The target is a DNA-binding transcriptional regulator of the LysR family, from Actinomycetes.

Target sequence: MELRQLRHFAAVCEEQHFTRAAELLGITQSGLSASVRALERDLGTQLLLRTTRRVIPTPTGRLLLTEAQRILAAADGLREMVADHHGVRGTLSLGTEQCMGVVGAAPLLHSYRSRHPEVAISLQQAGTGQLLDQLRAGRLDAALVAGTLLAEEGGTFGT

Starting minibinder: GEVTGMVKLIIPGDAQPGKMRKALELFPLLAKQFADSAKPDESVPPRFRFNPKTDTNSFELLLVRN

Predicted starting complex, target first:
Amino acid sequence: MELRQLRHFAAVCEEQHFTRAAELLGITQSGLSASVRALERDLGTQLLLRTTRRVIPTPTGRLLLTEAQRILAAADGLREMVADHHGVRGTLSLGTEQCMGVVGAAPLLHSYRSRHPEVAISLQQAGTGQLLDQLRAGRLDAALVAGTLLAEEGGTFGT
Amino acid sequence: GEVTGMVKLIIPGDAQPGKMRKALELFPLLAKQFADSAKPDESVPPRFRFNPKTDTNSFELLLVRN
């Protein structure tokens, strides 16, 4: 099992099309199809249902997709850890609550991009529970949560 | 000073050092926004908390009325 095969499988799931995924990856459709079949053979199960009109993940394929995304994010994190000796490149996926109080998300992103132009920062807004789920899944790097002490009890997180 | 709010920066407990460093660069920028409307309570440093149930670190900044 190779990281490239996981990357190929994830791309096919995202595009729901072998030809379109192959174009985005810069490889042939036949090469992409062979890569995914090799992954299925290695794992001993079908990961995709292939019809004449669509490509969709099997139930096992959907479970694998979630874990493959975590593995790929971890692998990209290793590359960034090596690059972090110099401290200025890579990505930051930030989540925020919809109501940030006195903190403006747009001015914050503008200031961050000005100070760290080689970091690709992205932002999504969600409820606190969704933000925590996405942090655990590796889809967010950090979350900002804001409020007043009167509106929300200072939650005690254990030590 | 009267505390009027709080900001939390939440990071996974297993975060890569580079991701943690990039996220922590948000604090000077947050402090600048607060100087325009409210300020951090400089008598209380940002609080660090670890949540073992969610495996997350939280860095908390208290806001006070200007």

All the structures and binding changes described here are computed predictions, not measurements.

## Mutant 1: L26K and L30S

Do L26K and L30S, in the binder's helix, improve complementarity with the target?

Prediction: No, binding worsens greatly. In the starting design, our first reference, L26 rests against target L94, L108 and Y112, and L30 against target V103, L108 and L144. The mutant cannot be placed reliably on the target, probably because charged and polar side chains suit this oily surface poorly.

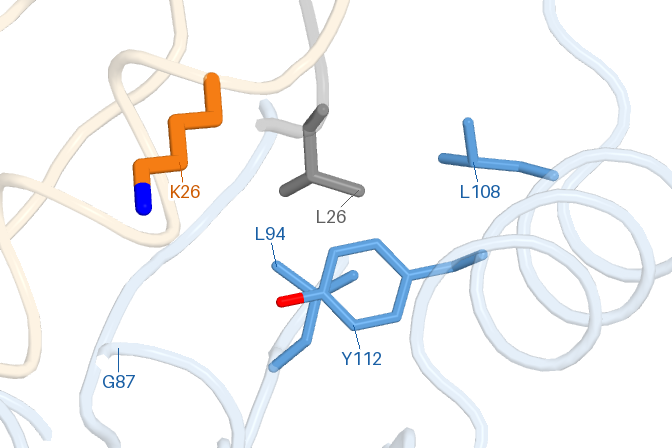
L26K overlaid on the reference pose, with the old side chain gray, the new one orange, and target L94, L108 and Y112 blue. Each close-up shows one of several predicted models, with close polar atoms joined by dashes; the discussion ignores those that don't recur across predictions.

## Mutant 2: K19R and A23K

Does K19R with A23K improve, impair or maintain binding?

Prediction: Likely impairs it severely. On the binder's helix, K19 forms salt bridges with target E80 and D141 and hydrogen bonds with T91, while binder A23 grazes target L92 and A142. No convincing complex emerges. Either larger side chain may crowd the site.

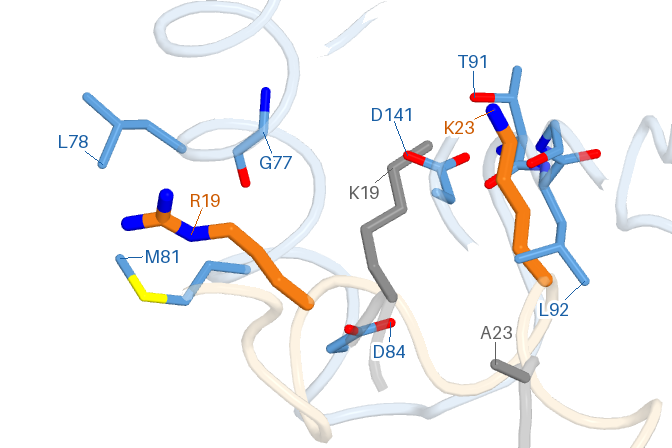
K19R and A23K overlaid on the reference pose, near target T91, L92 and D141.

## Mutant 3: Q16N and L30H

Should we expect Q16N and L30H to leave binding intact, or change it?

Prediction: Change it, for the worse. Binder loop residue 16 touches target G77 either way. H30 still meets target L108 and L144 but trades V103 for M100, and binder F34 loses target V102. A polar ring in a hydrophobic patch is the likelier cause.

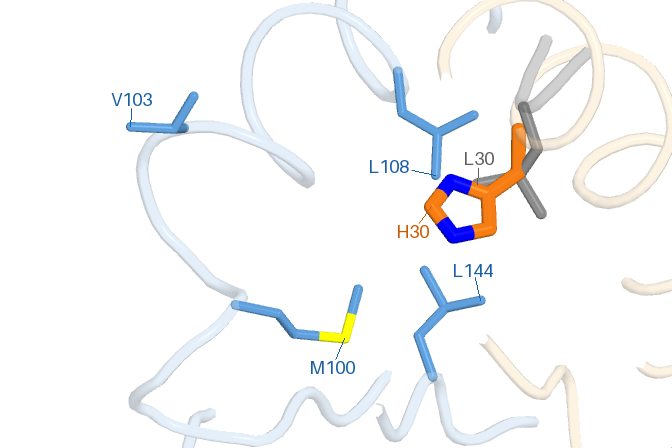
L30H with target M100, V103, L108 and L144.

## Mutant 4: A23V and N51D

Do A23V and N51D improve the fit at the interface?

Prediction: No, binding worsens. V23 presses against target D141 and A142, where alanine made only light contact. On the binder's second strand, D51 gives up asparagine's contact with target F157. Crowding in the helix or that lost contact could be responsible.

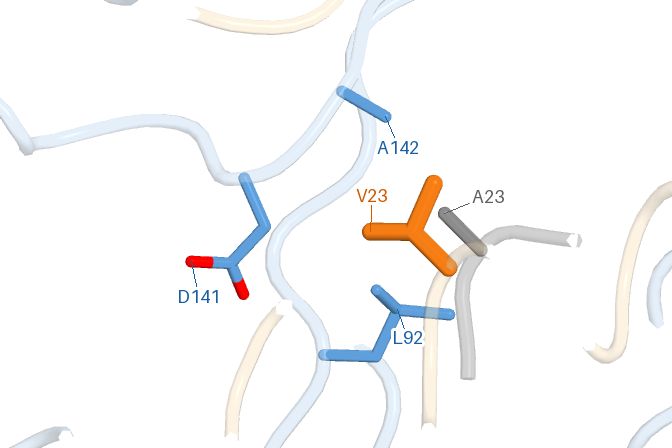
A23V with target L92, D141 and A142.

## Mutant 5: L26M and Q33I

Will the helix changes L26M and Q33I improve, impair or maintain binding?

Prediction: Likely maintain it, so the reference stays. As the binder shifts, M26 keeps leucine's partners and adds target L92. I33 exchanges a hydrogen bond to the backbone of target G104 for packing against P107 and L108. Flexible, hydrophobic methionine seems a reasonable substitute for leucine.

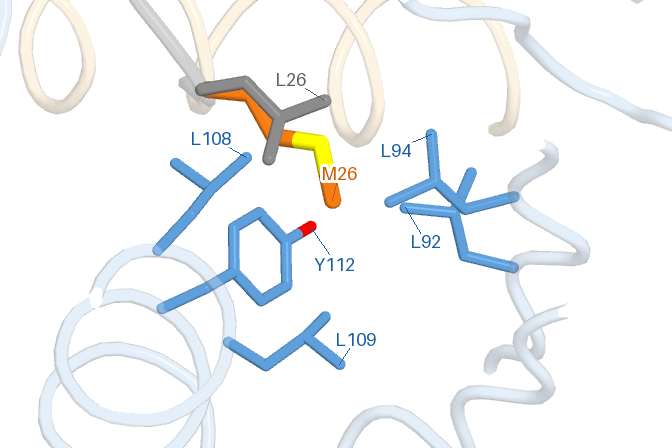
L26M with target L92, L94, L108 and Y112, the old binder overlaid on the new pose.

## Mutant 6: E25K and S37T

Should E25K and S37T, both in the helix, leave binding intact or alter it?

Prediction: Leave it intact, and neither is kept. K25 retains target H116 and adds Y112, while T37 loses serine's faint contact with target V102. Tolerance of the reversal suggests that charge matters little at binder position 25.

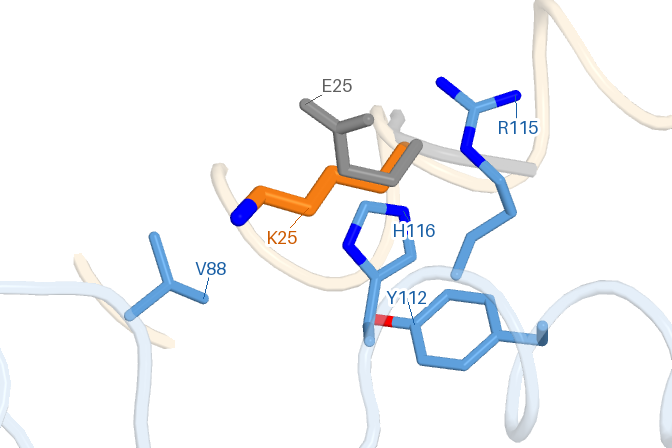
E25K with target Y112, R115 and H116.

## Mutant 7: K19F and E25Q

Do K19F and E25Q make the binder a better match for the target?

Prediction: No, binding worsens sharply, and no dependable pose remains. Phenylalanine cannot reproduce K19's side-chain bonds to target E80, D141 and T91. Since binder position 25, beside target H116, has already accepted lysine, suspicion falls mainly on K19F.

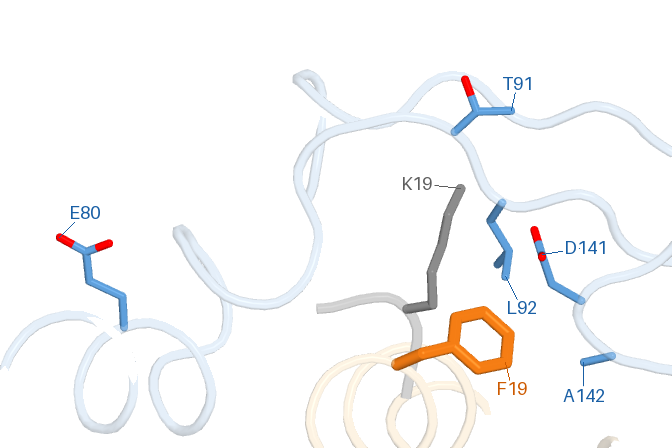
K19F with target E80, T91 and D141.

## Mutant 8: E2P

Does E2P improve, impair or maintain binding?

Prediction: Likely improves it, and this mutant becomes the reference. Neither residue holds a lasting target contact from this loop at the binder's N-terminus. Elsewhere, binder L29 gains target R115 and binder V3 loses target L149. The contacts do not clearly explain the gain.

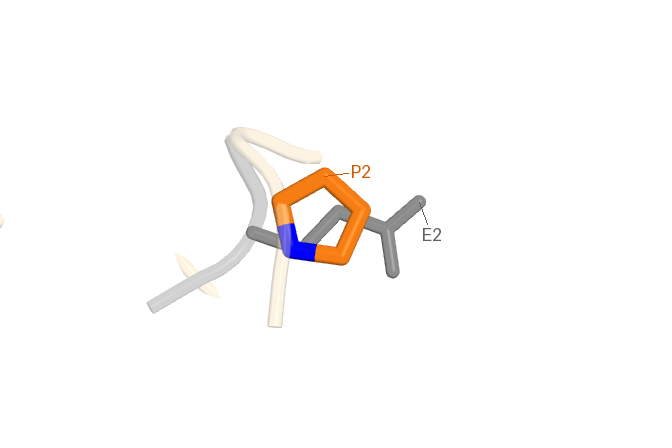
E2P, the old binder overlaid on the new pose, with no target residue close enough to draw.

## Mutant 9: I10F

Should we expect I10F to preserve binding, or change it?

Prediction: Change it, for the worse. On the binder's first strand, I10 pairs its backbone with target A143 and nestles against L135 and V145. Phenylalanine keeps the pairing and the V145 contact but swaps L135 for L132. A compact, branched side chain may fit better than a broad ring.

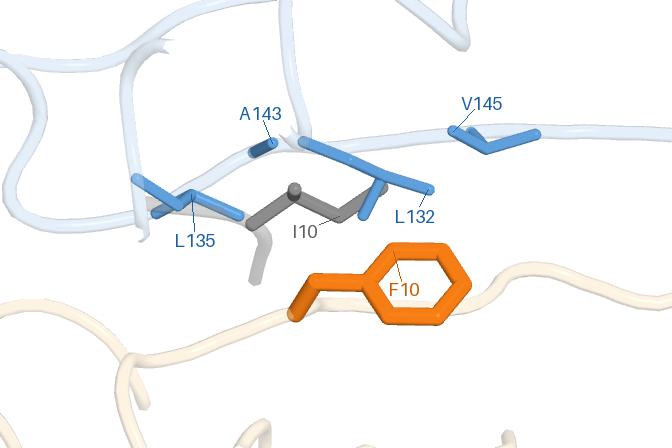
I10F with target L132, L135, A143 and V145.

## Mutant 10: K22W and T56W

Do K22W and T56W improve complementarity at the interface?

Prediction: Yes, binding improves, and both enter the reference. The pose shifts, and in the helix W22 loses K22's hydrogen bonds with target R89 and Y112, lying against G90, L92 and V119. On the binder's third strand, where T56 had no stable partner, W56 reaches target L132, L135 and R136. Covering those leucines with a large ring plausibly helps, though this mutant cannot separate the two changes.

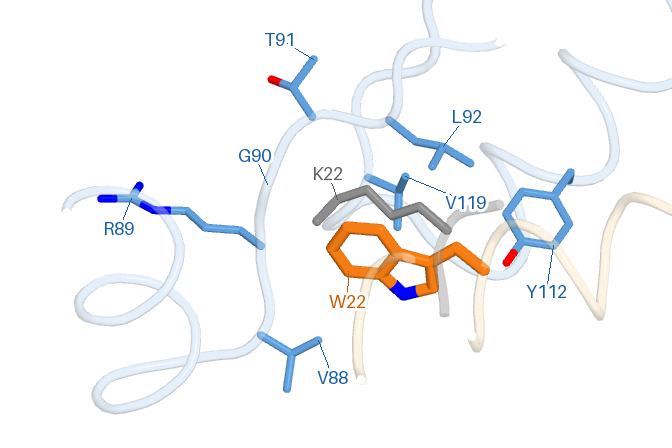
K22W with target R89, G90, L92 and V119, the old binder overlaid on the new pose.

## Mutant 11: A23G

Will A23G improve, impair or maintain binding?

Prediction: Likely impairs it severely. Alanine only brushes target L92, L94 and A142, and glycine loses even that. The binder moves, its K19 losing the hydrogen bond to target T91's backbone and its L9 leaving target L144. Glycine may loosen the helix or remove a small spacer that seats it.

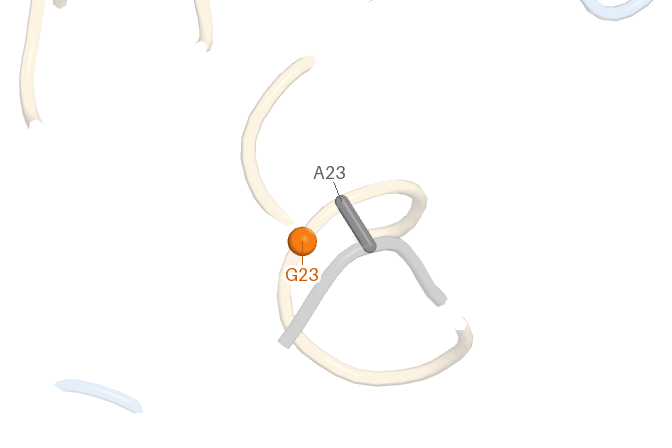
A23G, the old binder overlaid on the new pose, with no target residue near enough to show.

## Mutant 12: R49N

Should R49N leave binding intact, or change it?

Prediction: Leave it intact, so the reference keeps R49. Neither side chain on the binder's second strand engages the target consistently here, which may explain the indifference.

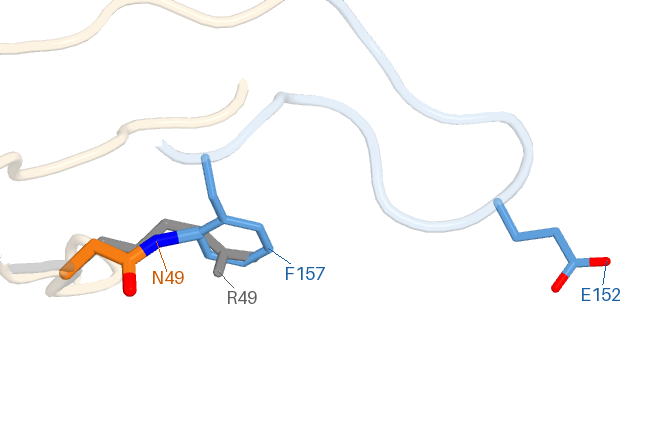
R49N with target E152 and F157.

## Mutant 13: L26I and F27V

Do L26I and F27V improve the helix's fit to the target?

Prediction: No, binding worsens greatly. I26 keeps target Y112 and adds L94, but V27 loses phenylalanine's contact with target L144. The missing ring may leave a gap, and both new residues branch close to the backbone, which helices tend to disfavor.

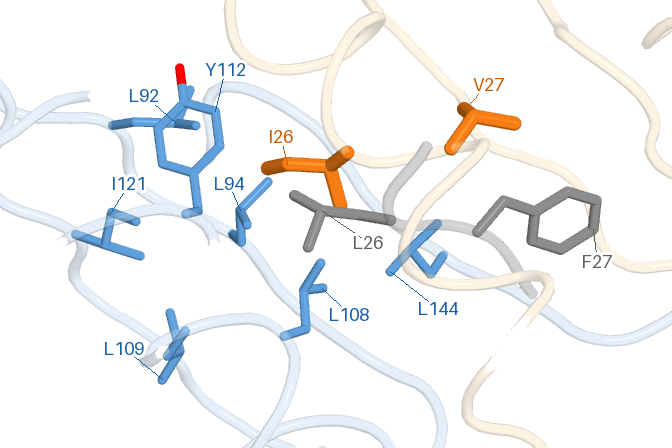
L26I and F27V with target L94, Y112 and L144.

## Mutant 14: I10T and L30Q

Does I10T with L30Q improve, impair or maintain binding?

Prediction: Likely impairs it badly, leaving no trustworthy pose. In the reference, I10 contacts target L135 and V145, and L30 contacts target L144. Polar replacements probably weaken the hydrophobic packing of strand and helix at once.

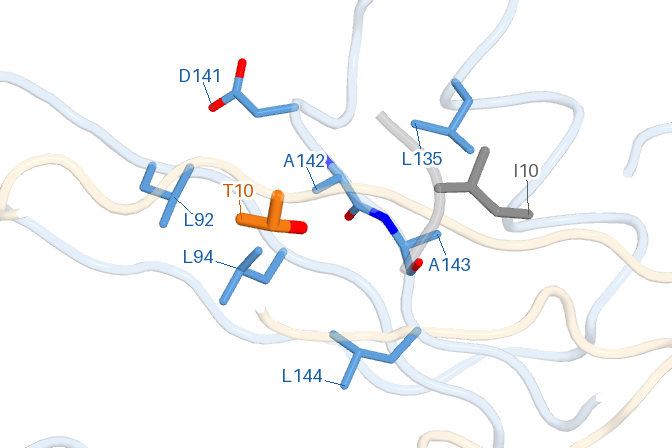
I10T overlaid on the reference pose, near target L135, A143 and L144.

## Mutant 15: F34G and L62F

Should we expect F34G and L62F to leave binding as it is, or change it?

Prediction: Change it, much for the worse. Glycine erases F34's contacts with target M100, V145 and A146. On the binder's third strand, F62 loses leucine's slight touch on target L149, and the pose shifts. Stripping a large hydrophobic group from the helix seems the bigger cost.

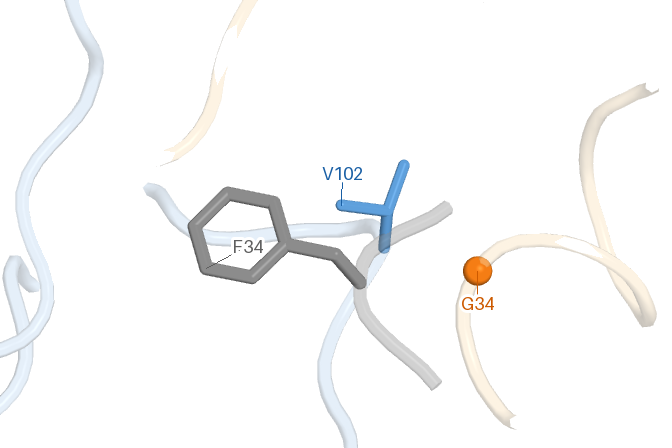
F34G with target V102, the old binder overlaid on the new pose.

## Mutant 16: W22K and P45K

Do W22K and P45K improve complementarity with the target?

Prediction: Yes, binding improves, and both are kept. In a shifted pose, the restored K22 touches target L92 and V119 as tryptophan did, but adds salt bridges to E80 and D84 and hydrogen bonds with R89 and Y112. Binder position 45, on the second strand, has no persistent target contact before or after. This suggests that lysine suits the acidic site and that W56 drove the earlier gain, although P45K may contribute indirectly.

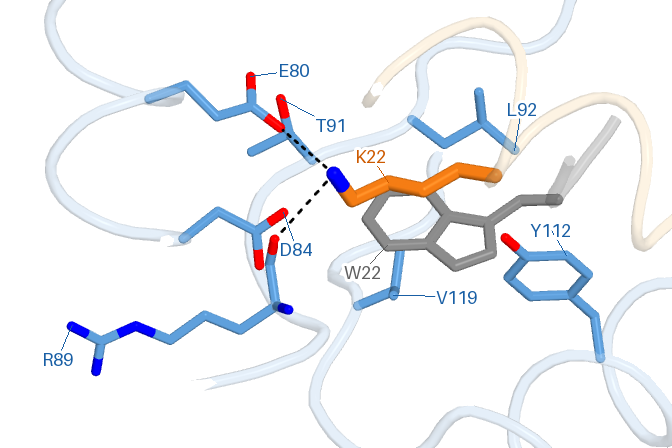
W22K with target E80, D84, R89, L92 and V119.

## What the target wants

The best design carries E2P, P45K and T56W, and is predicted to bind far better than the start, with a confidently modelled interface.

Final sequence: GPVTGMVKLIIPGDAQPGKMRKALELFPLLAKQFADSAKPDESVKPRFRFNPKTDWNSFELLLVRN

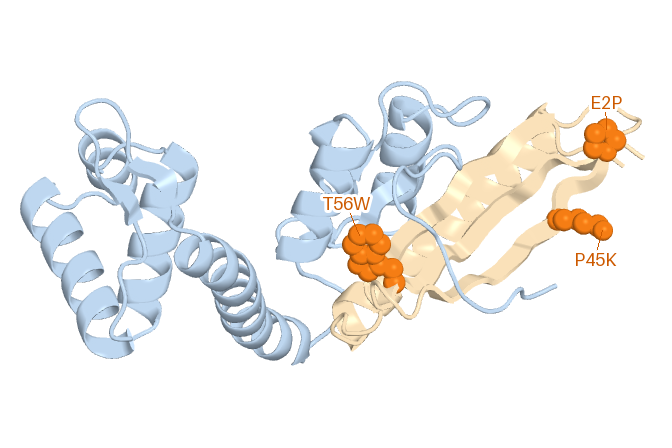
The final complex, with the target pale blue, the binder pale orange and side chains that differ from the start as orange spheres.

The predictions favor a binder strand whose K8 and I10 pair backbones with target V145 and A143, with a compact hydrophobic side chain at position 10. A large aromatic at binder position 56 appears to extend that packing over target L132, L135 and R136.

On the binder's helix, they favor lysines at 19 and 22, facing target E80, D84 and D141, and alanine at 23. Hydrophobic binder residues L26, L29, L30 and F34 cover the target surface around V103, L108, Y112 and L144, and binder F27 also looks worth keeping. Methionine is tolerated at 26, and positions 25, 33, 37 and 49 accept the changes tried. Proline at 2 is favored for unclear reasons.

The predictions argue against polar residues at binder positions 10, 26 and 30, phenylalanine at 10, glycine at 34, and replacing K19 or A23. Much of that evidence comes from paired changes, so the preferences for isoleucine over phenylalanine at 10 and alanine over glycine at 23 are the most direct of these warnings.